Scientist: The target is a DUF370 domain-containing protein from an uncultured Clostridium species: MLVSIGFENYINKDEVVAVVSAKSAPSKRMIEGAREQNLLVDATMGKMTNTILVMKSRHVVLSHNMKGTIVKRFNSCIK

The starting design is an antibody Fv: VH: QVQLQESGPGLVKPSQTLSLTCTVSAYSISRGYNWNWIRQHPGKGLEWIGYIFNSGSIRYNPSLKSRVTISRDTSKNQFSLKLSSVTAADTAVYYCARLDTWAVFDSWGQGTTLTVSS VL: DIQMTQSPSSLSASVGDRVTITCRASQNDDDDVAWYQQKPGKVPKPLIYSDSGSDSGVPSRFSGSGSGTDFTLTISSLQPEDVATYFCHQVSDTGSTFGAGTKLELK

Predicted starting complex, target first:
């Protein structure tokens, strides 16, 4: 099931481990670690990162969309 | 620590093309972040010129778009600015800068002064 | 085109004063702004992320607030070393936009 994460980018919600806010001190270290390992997917188009999605594959996906917006989209797929 | 360094001629004549290069060390420009050119006119504020994404995609300030070309050379870890048909109004300090994942310019070059004079 | 309208363009204040600088975006796209300090002859230095991240090394007297189109940088108690020009910045669909700057001087 594909769910929008902004800017015409989509994510398979069945492969998501965690949806976390980018507004914490540990988030910077997570992002830079993923970048160094070529595991970072930047879907922000240069806008501020508001949400981090941690994937089962260990990829870290960055979205400008707010965490609450993405969570609502995930929950809408489960009726 | 990522470091950015501008290089270029310092002085150009009106109607010529300015060419500047930003050399980046300690981080690959193709691996992450957005790489920017910004200028500051004497005694005035900052003007964004354009950026190149780590992917190679480019954006330009609409007011300068007709005269600006940004490019990169990933083998030298450099990105460059060309500004055509310069006039005295283009006299400024030119910076290269990195935009981070929180939309903050977290690393700046020291700047290079361009003077447009006959 | 997004414009950032920054006010005031200049101000003078005394040590210990509370200083407020405002920035208004011409449209709302749910972004915060970043604030920069530039001292004479120096490059701009980031002060405030959109949320007040504690990792920046910025003195606690600096704080940012606002949402939508209206944003404020506050210096709770002005110090002599805070004399500088301050800029706001936002990324938009068309690129980056800076405010015109606020020159802060000691009285």
């Amino acid at each position: 099931m594909l769910v929008s994460i902004g800017f015409e980018n989509y994510i398979n919600k069945d492969e998501v481990v965690a949806v976390v806010s980018a507004k914490s001190a540990p988030s910077k270290r997570m992002i830079e670690g993923a970048r160094e390992q070529n595991l970072l997917v930047d879907a922000t188009m240069g806008k501020m990162t508001n949400t981090i999605l941690v994937m089962k594959s260990r990829h870290v996906v960055l979205s400008h969309n707010m965490k609450g917006t993405i969570v609502k989209r995930f929950n809408s797929c489960i009726k | 620590q990522v470091q950015l360094q501008e290089s270029g001629p310092g002085l150009v004549k009106p109607s010529q093309t300015l060419s500047l290069t930003c050399t980046v060390s300690a981080y690959s420009i193709s691996r992450g972040y957005n790489w920017n050119w910004i200028r500051q006119h004497p005694g005035k504020g900052l003007e964004w010129i354009g950026y190149i994404f780590n992917s190679g995609s480019i954006r330009y300030n609409p007011s300068l778009k007709s005269r600006v070309t940004i490019s990169r050379d990933t083998s030298k870890n450099q990105f460059s600015l060309k500004l055509s048909s310069v006039t005295a109004a283009d006299t400024a300090v030119y910076y290269c800068a990195r935009l981070d994942t929180w939309a903050v310019f977290d690393s700046w070059g020291q700047g290079t002064t361009l003077t447009v004079s006959s | 085109d997004i414009q950032m309208t920054q006010s005031p363009s200049s101000l003078s204040a005394s040590v210990g004063d509370r200083v407020t600088i405002t920035c208004r975006a011409s449209q709302n796209d749910d972004d915060d702004v970043a604030w920069y300090q530039q001292k004479p002859g120096k490059v701009p230095k980031p002060l405030i992320y959109s949320d007040s991240g504690s990792d920046s090394g910025v003195p606690s007297r600096f704080s940012g607030s606002g949402s939508g189109t209206d944003f404020t940088l506050t210096i709770s108690s002005l110090q002599p070393e805070d004399v500088a020009t301050y800029f706001c910045h936002q990324v938009s669909d068309t690129g980056s936009t800076f405010g015109a700057g606020t020159k802060l001087e000691l009285k």

How does it sit on the target?

Colleague: It has no reliable pose. Every structure and outcome here is a computed prediction, untested by experiment. Numbering is sequential along each chain. Binder residues carry VH or VL; unlabelled ones are the target's.

Scientist: The first trial is D to S at VL position 31, with no dependable contacts to start from. Does binding drop?

Colleague: No, predicted binding climbs sharply, and we keep the mutation. A pose emerges, with the serine brushing M48 and H64. A small, neutral side chain probably fits more easily beside the methionine.

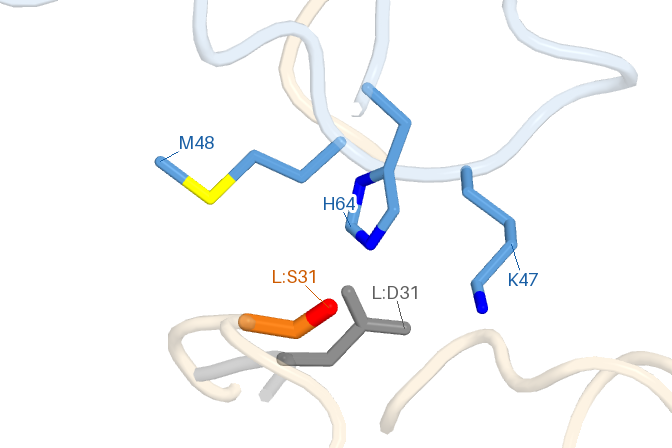
D to S at VL position 31 near K47, M48 and H64, with the old side chain gray, the new orange and target residues blue. Here and below, any dashes link polar atoms that lie close in one sampled model; the text follows the consensus of the predictions, so the two can differ.

Scientist: Now S to T at that same lightly touching position. Which way does affinity shift?

Colleague: Downward, in the prediction, so serine stays. Threonine makes the same faint contacts and VH W102 gains S27, but VH T101 loses its hydrogen bond to R35 and packing on T49. The extra methyl may nudge the pose.

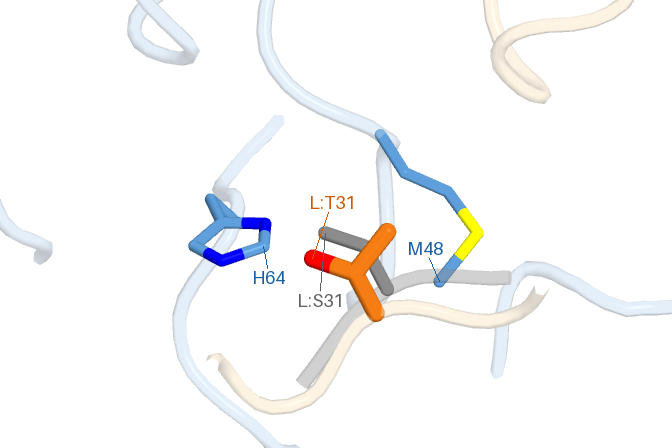
S to T at VL position 31, with M48 and H64.

Scientist: VH Y51 hydrogen-bonds to the M45 backbone. How does Y to V at position 51 compare with the best design so far?

Colleague: It is predicted to bind more tightly and carries forward. Valine makes no lasting contact. VH T101 gains L62 but loses its R35 bond and T49 packing, and VH F53 leaves D42. These contacts don't explain the gain.

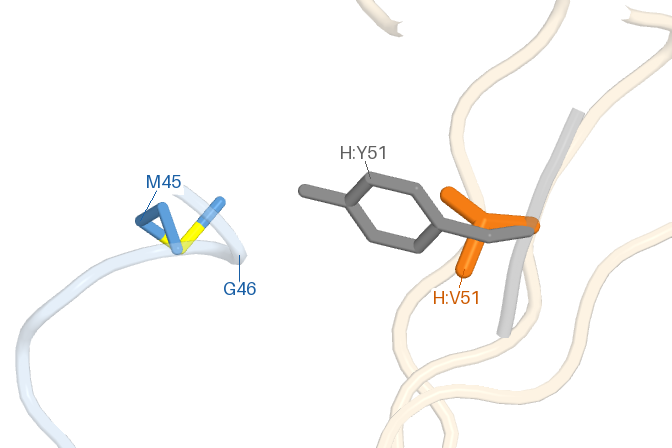
Y to V at VH position 51, with M45 and G46.

Scientist: VH Y33 rests against R35. Would Y to D at position 33 leave binding unaffected?

Colleague: No, modelled binding falls steeply, so tyrosine stays. Aspartate forms a salt bridge with R35, while VH R31 gains R35 and VH W102 gains A22. The new charge may sit badly near acidic E32.

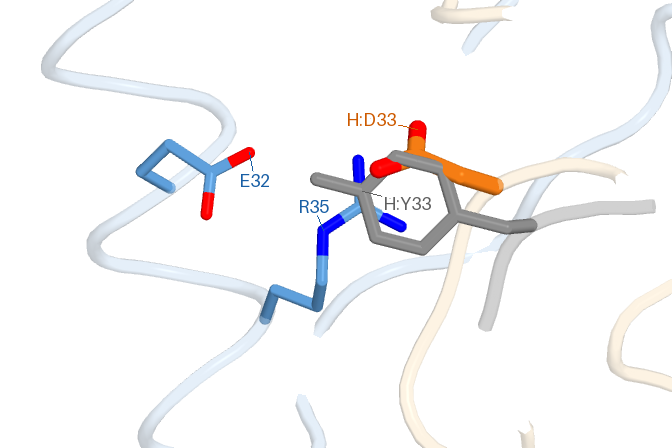
Y to D at VH position 33, with E32 and R35.

Scientist: Take Y to T there instead, plus W to M at VH position 102. The tryptophan bonds to the A22 backbone and lies against K28 and I31. Does binding drop?

Colleague: No, predicted binding holds about steady, and we adopt neither. Threonine grazes R35, and methionine settles on M48. Neither ring seems indispensable, though the two effects could offset each other.

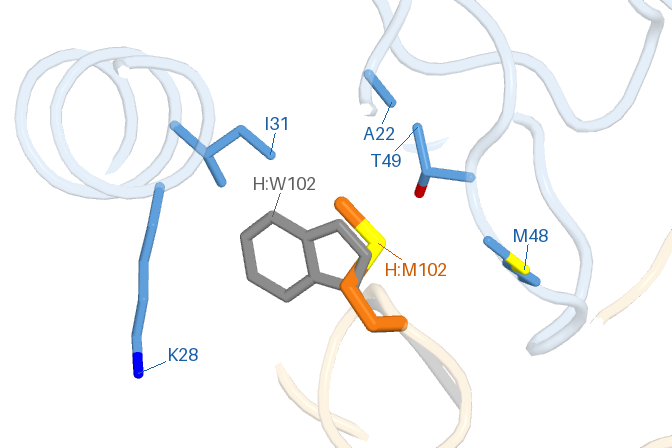
W to M at VH position 102, with A22, K28, I31, M48 and T49.

Scientist: Next, in VH, R to K at position 31 and T to D at position 101. The arginine touches E36 and bonds to its backbone; the threonine touches L62 and bonds to T49 through its own backbone. Where does affinity go?

Colleague: It likely rises, and both carry forward. Lysine forms a salt bridge with E36. Aspartate forms one with R35 and keeps the T49 and L62 contacts. Together the bridges plausibly outweigh aspartate's closeness to D42 and VL V91 losing G46.

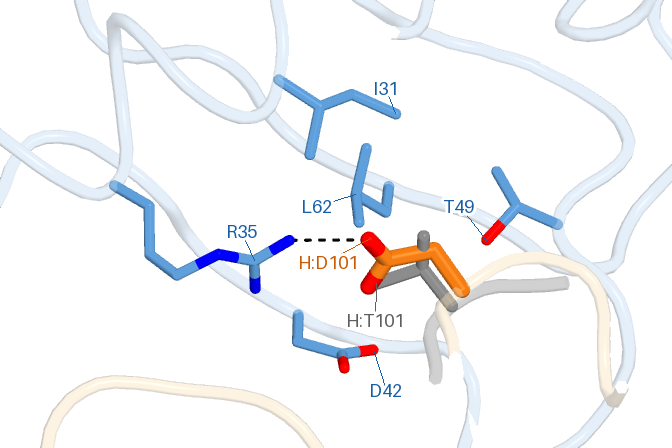
T to D at VH position 101, with I31, R35, D42, T49 and L62.

Scientist: VH A103 and VL S31 now both lie against M48. How does A to I at VH position 103 with S to Q at VL position 31 compare?

Colleague: Predicted binding is far weaker, with no reliable pose, so both are rejected. Larger side chains probably crowd M48, though either mutation could be responsible.

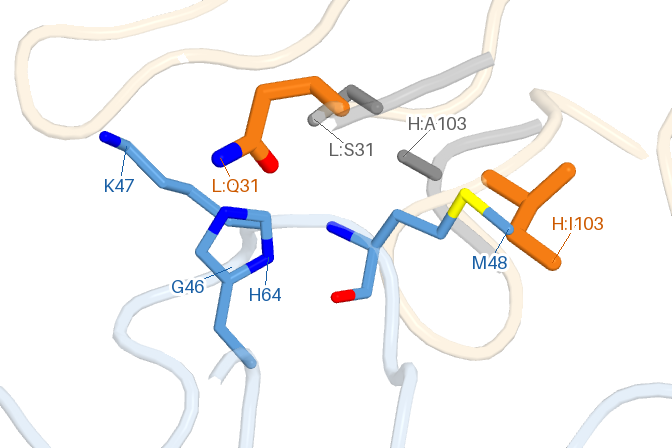
S to Q at VL position 31 and A to I at VH position 103, overlaid on the earlier pose, with G46, K47, M48 and H64.

Scientist: VH F53 packs against M45. VL D29 forms a salt bridge with K47, and its backbone bonds to H64. Is binding unaffected by F to N at VH position 53 with D to I at VL position 29?

Colleague: No, computed binding drops heavily, and we discard both. Again no dependable pose remains. Removing a hydrophobic contact and a charge pair together may leave too little anchoring.

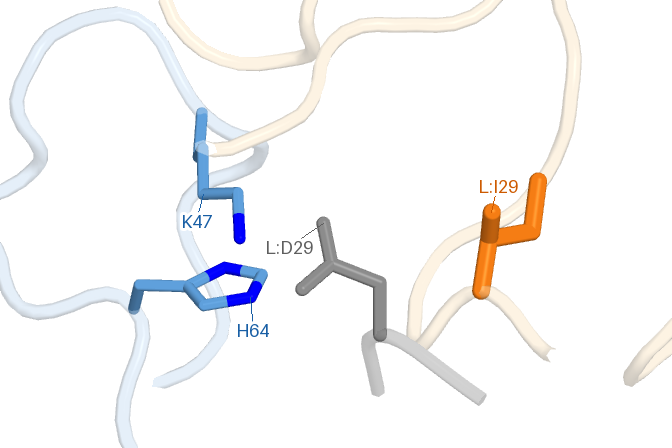
D to I at VL position 29, with K47 and H64.

Scientist: Consider two reversions: D to T at VH position 101, which pairs with R35, and S to D at VL position 31, against M48. Does binding drop?

Colleague: Yes, in the model, so neither is kept. Threonine hydrogen-bonds to R35 and packs against I31 and T49; aspartate only skims M48 and N50. VH L99 and VL V91 gain G46. The lost salt bridge, the charge beside M48, or both could explain the drop.

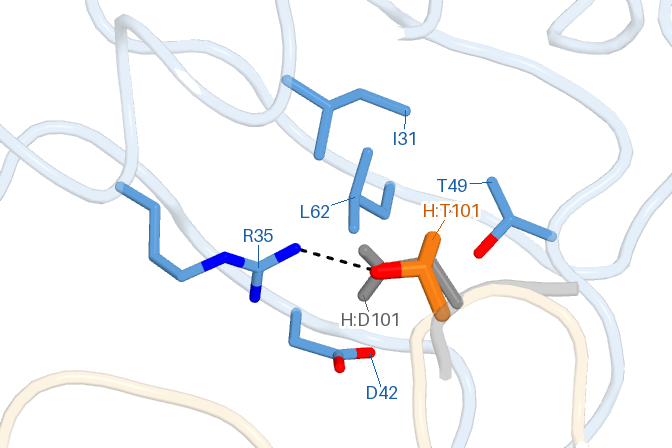
D to T at VH position 101, with I31, R35, D42, T49 and L62.

Scientist: In VL, try V to A at position 33 and G to D at position 53. Neither original residue holds a target contact. Which way does affinity move?

Colleague: Upward, by prediction, and this becomes the best design so far. Alanine still makes no contact, and aspartate just reaches K28. Charge attraction or a change in loop shape might help, but such sparse contacts can't settle it.

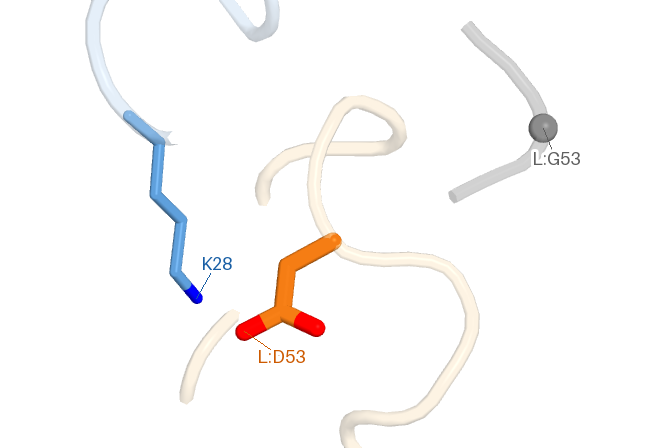
G to D at VL position 53, with the old binder overlaid on the new pose, near K28.

Scientist: VL D32 forms a salt bridge with K23 and rests on M48. How does D to S at position 32 compare?

Colleague: It is expected to bind about equally, so aspartate stays. Serine keeps M48 but loses the bridge, suggesting that this charge pair adds little.

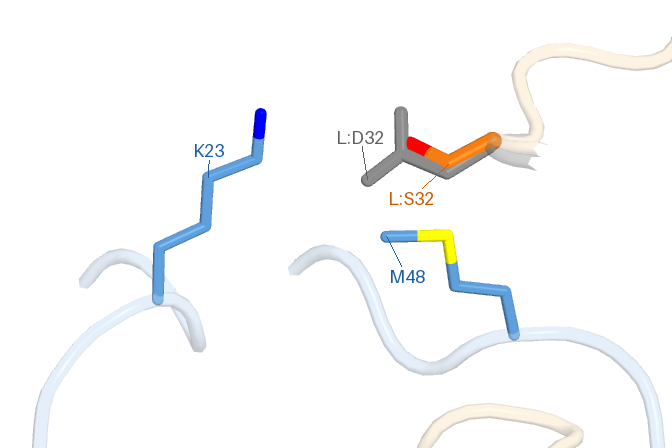
D to S at VL position 32, with K23 and M48.

Scientist: VH N34 grazes G46, and VH R59 grazes M45. Would N to F at position 34 with R to T at position 59 leave binding unaffected?

Colleague: No, predicted binding falls a long way, and both are dropped. Phenylalanine presses against G46, while threonine loses touch with the target. The ring may be too bulky against that loop, but the arginine's loss could matter too.

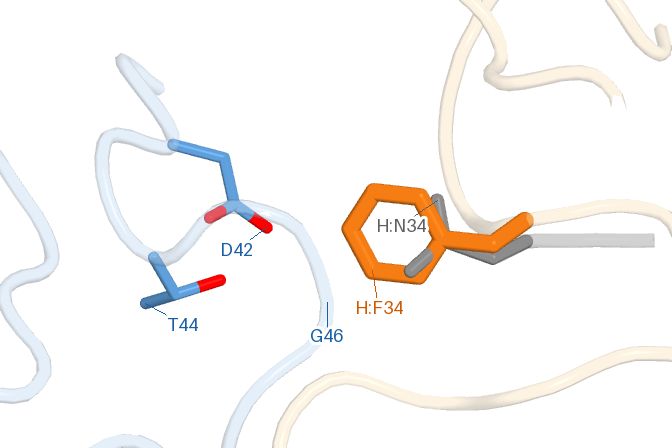
N to F at VH position 34, with D42, T44 and G46.

Scientist: Combine D to N at VH position 100, which has no lasting contact, with D to S at VL position 32, beside K23 and M48. Does binding drop?

Colleague: No, modelled binding stays roughly level, and we keep neither. Asparagine stays clear of the target. Serine retains M48 and here hydrogen-bonds to K23, so a neutral polar group seems sufficient.

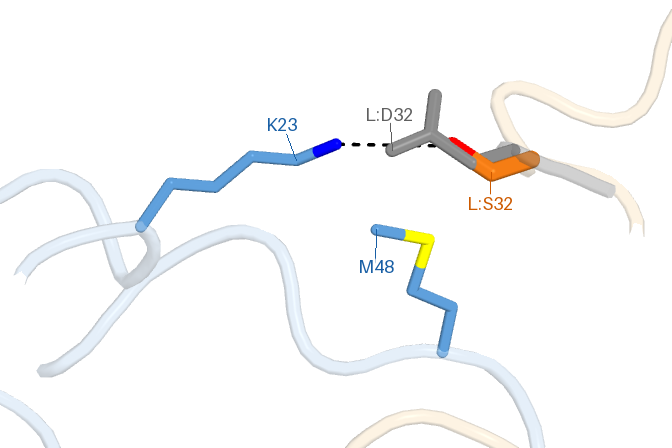
D to S at VL position 32, with K23 and M48.

Scientist: In VL, take S to M at position 52, which has no steady contact, and S to E at position 92, which brushes K47. Where does affinity go?

Colleague: It is likely about unchanged, so both serines stay. Methionine lies against K23 and S24, while glutamate still only brushes K47. Added contact at the rim apparently brings little.

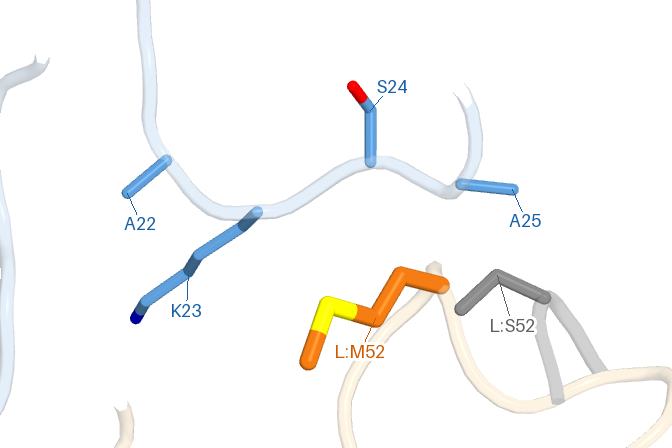
S to M at VL position 52, with A22, K23, S24 and A25.

Scientist: How does D to N at VH position 100 compare alone, with that aspartate off the target?

Colleague: Predicted binding is much the same, and aspartate remains. Asparagine makes no lasting contact either, so the charge probably matters little.

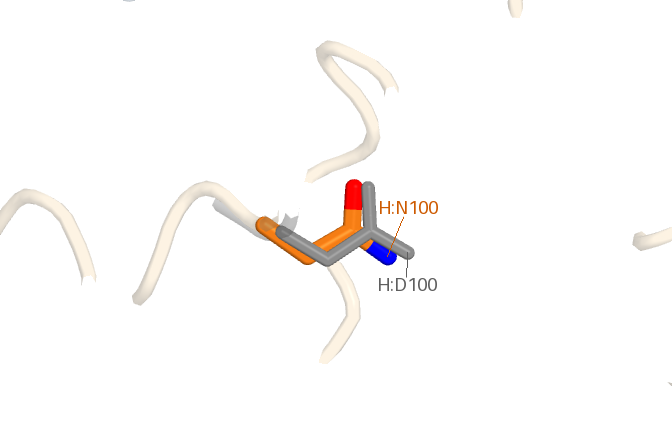
D to N at VH position 100, with no target residue close enough to show.

Scientist: VL D29 holds K47 and H64; VL D32 holds K23 and M48. Is binding unaffected by D to N at position 29 with D to Y at position 32?

Colleague: No, it is expected to drop, so both aspartates stay. Asparagine hydrogen-bonds to K47 and loses H64. Tyrosine bonds to K23 and packs against it and M48. Since serine is tolerated at VL position 32, the lost K47 bridge is a suspect, though tyrosine's bulk could also contribute.

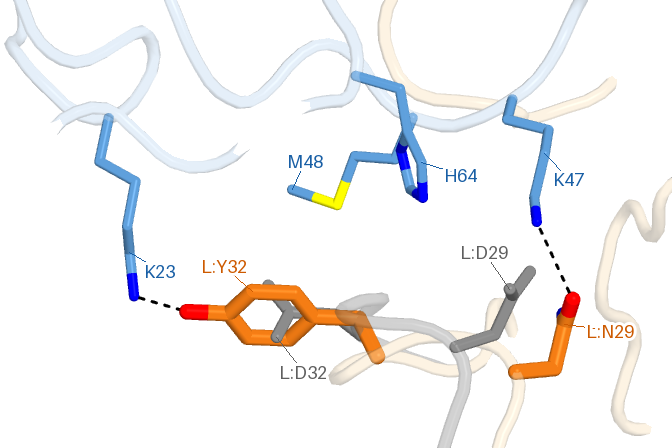
D to N at VL position 29 and D to Y at VL position 32, with K23, K47, M48 and H64.

Scientist: VH K31 packs against and pairs with E36; VL V91 now rests on G46 and K47. With K to R at VH position 31 and V to N at VL position 91, does binding drop?

Colleague: Yes, predicted binding drops sharply, and neither is kept. Arginine keeps the salt bridge without the packing, and asparagine trades valine's packing for a bond to the G46 backbone. Lost nonpolar contact at either site may be the cost.

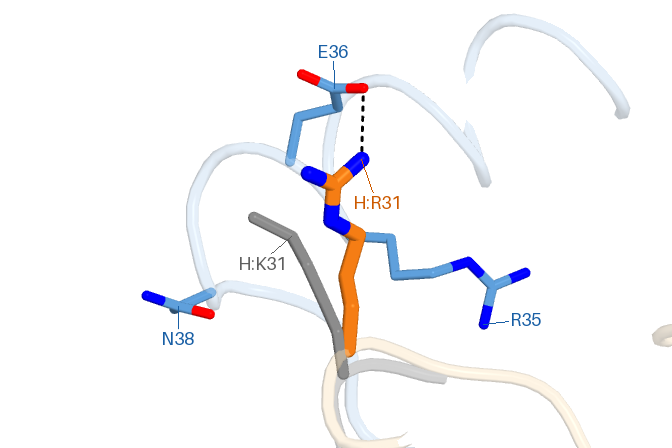
K to R at VH position 31, with R35, E36 and N38.

Scientist: Which design is best overall?

Colleague: The one carrying VH K31, V51 and D101 with VL S31, A33 and D53. It has a reliable modelled interface and is predicted to bind far better than the start: VH: QVQLQESGPGLVKPSQTLSLTCTVSAYSISKGYNWNWIRQHPGKGLEWIGVIFNSGSIRYNPSLKSRVTISRDTSKNQFSLKLSSVTAADTAVYYCARLDDWAVFDSWGQGTTLTVSS VL: DIQMTQSPSSLSASVGDRVTITCRASQNDDSDAAWYQQKPGKVPKPLIYSDSDSDSGVPSRFSGSGSGTDFTLTISSLQPEDVATYFCHQVSDTGSTFGAGTKLELK

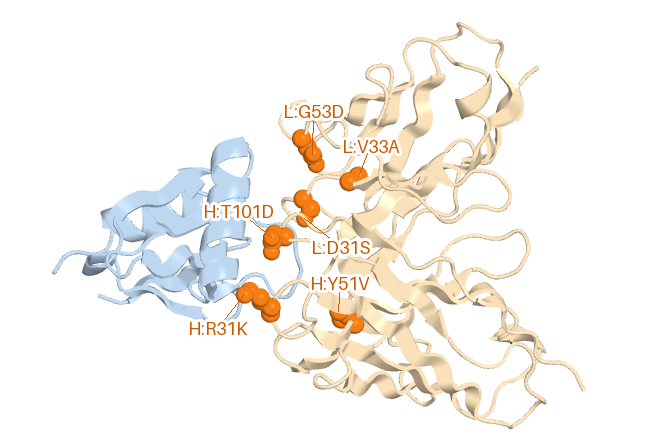
The final complex, with the target pale blue, the binder pale orange and side chains that differ from the start as orange spheres.

Scientist: So what does this target want from a binder?

Colleague: The predictions favor complementary charges around a closely fitted loop, M45 to T49. Lysine at VH position 31 meets E36, aspartate at VH position 101 meets R35 while its backbone bonds to T49, and VL D29 and D93 pair with K47. Hydrophobic VH F53 and VL V91 cover M45 through K47, while small VH A103 and VL S31 leave room for M48. VH Y33 and W102 lie along the helix, though they can be replaced together, and VL position 32 accepts aspartate or serine.

The predictions discourage aspartate at VH position 33, threonine or aspartate at VL position 31, bulk beside G46 or M48, and losing the charge at VL position 29. Much of this rests on paired mutations, so individual contributions remain uncertain.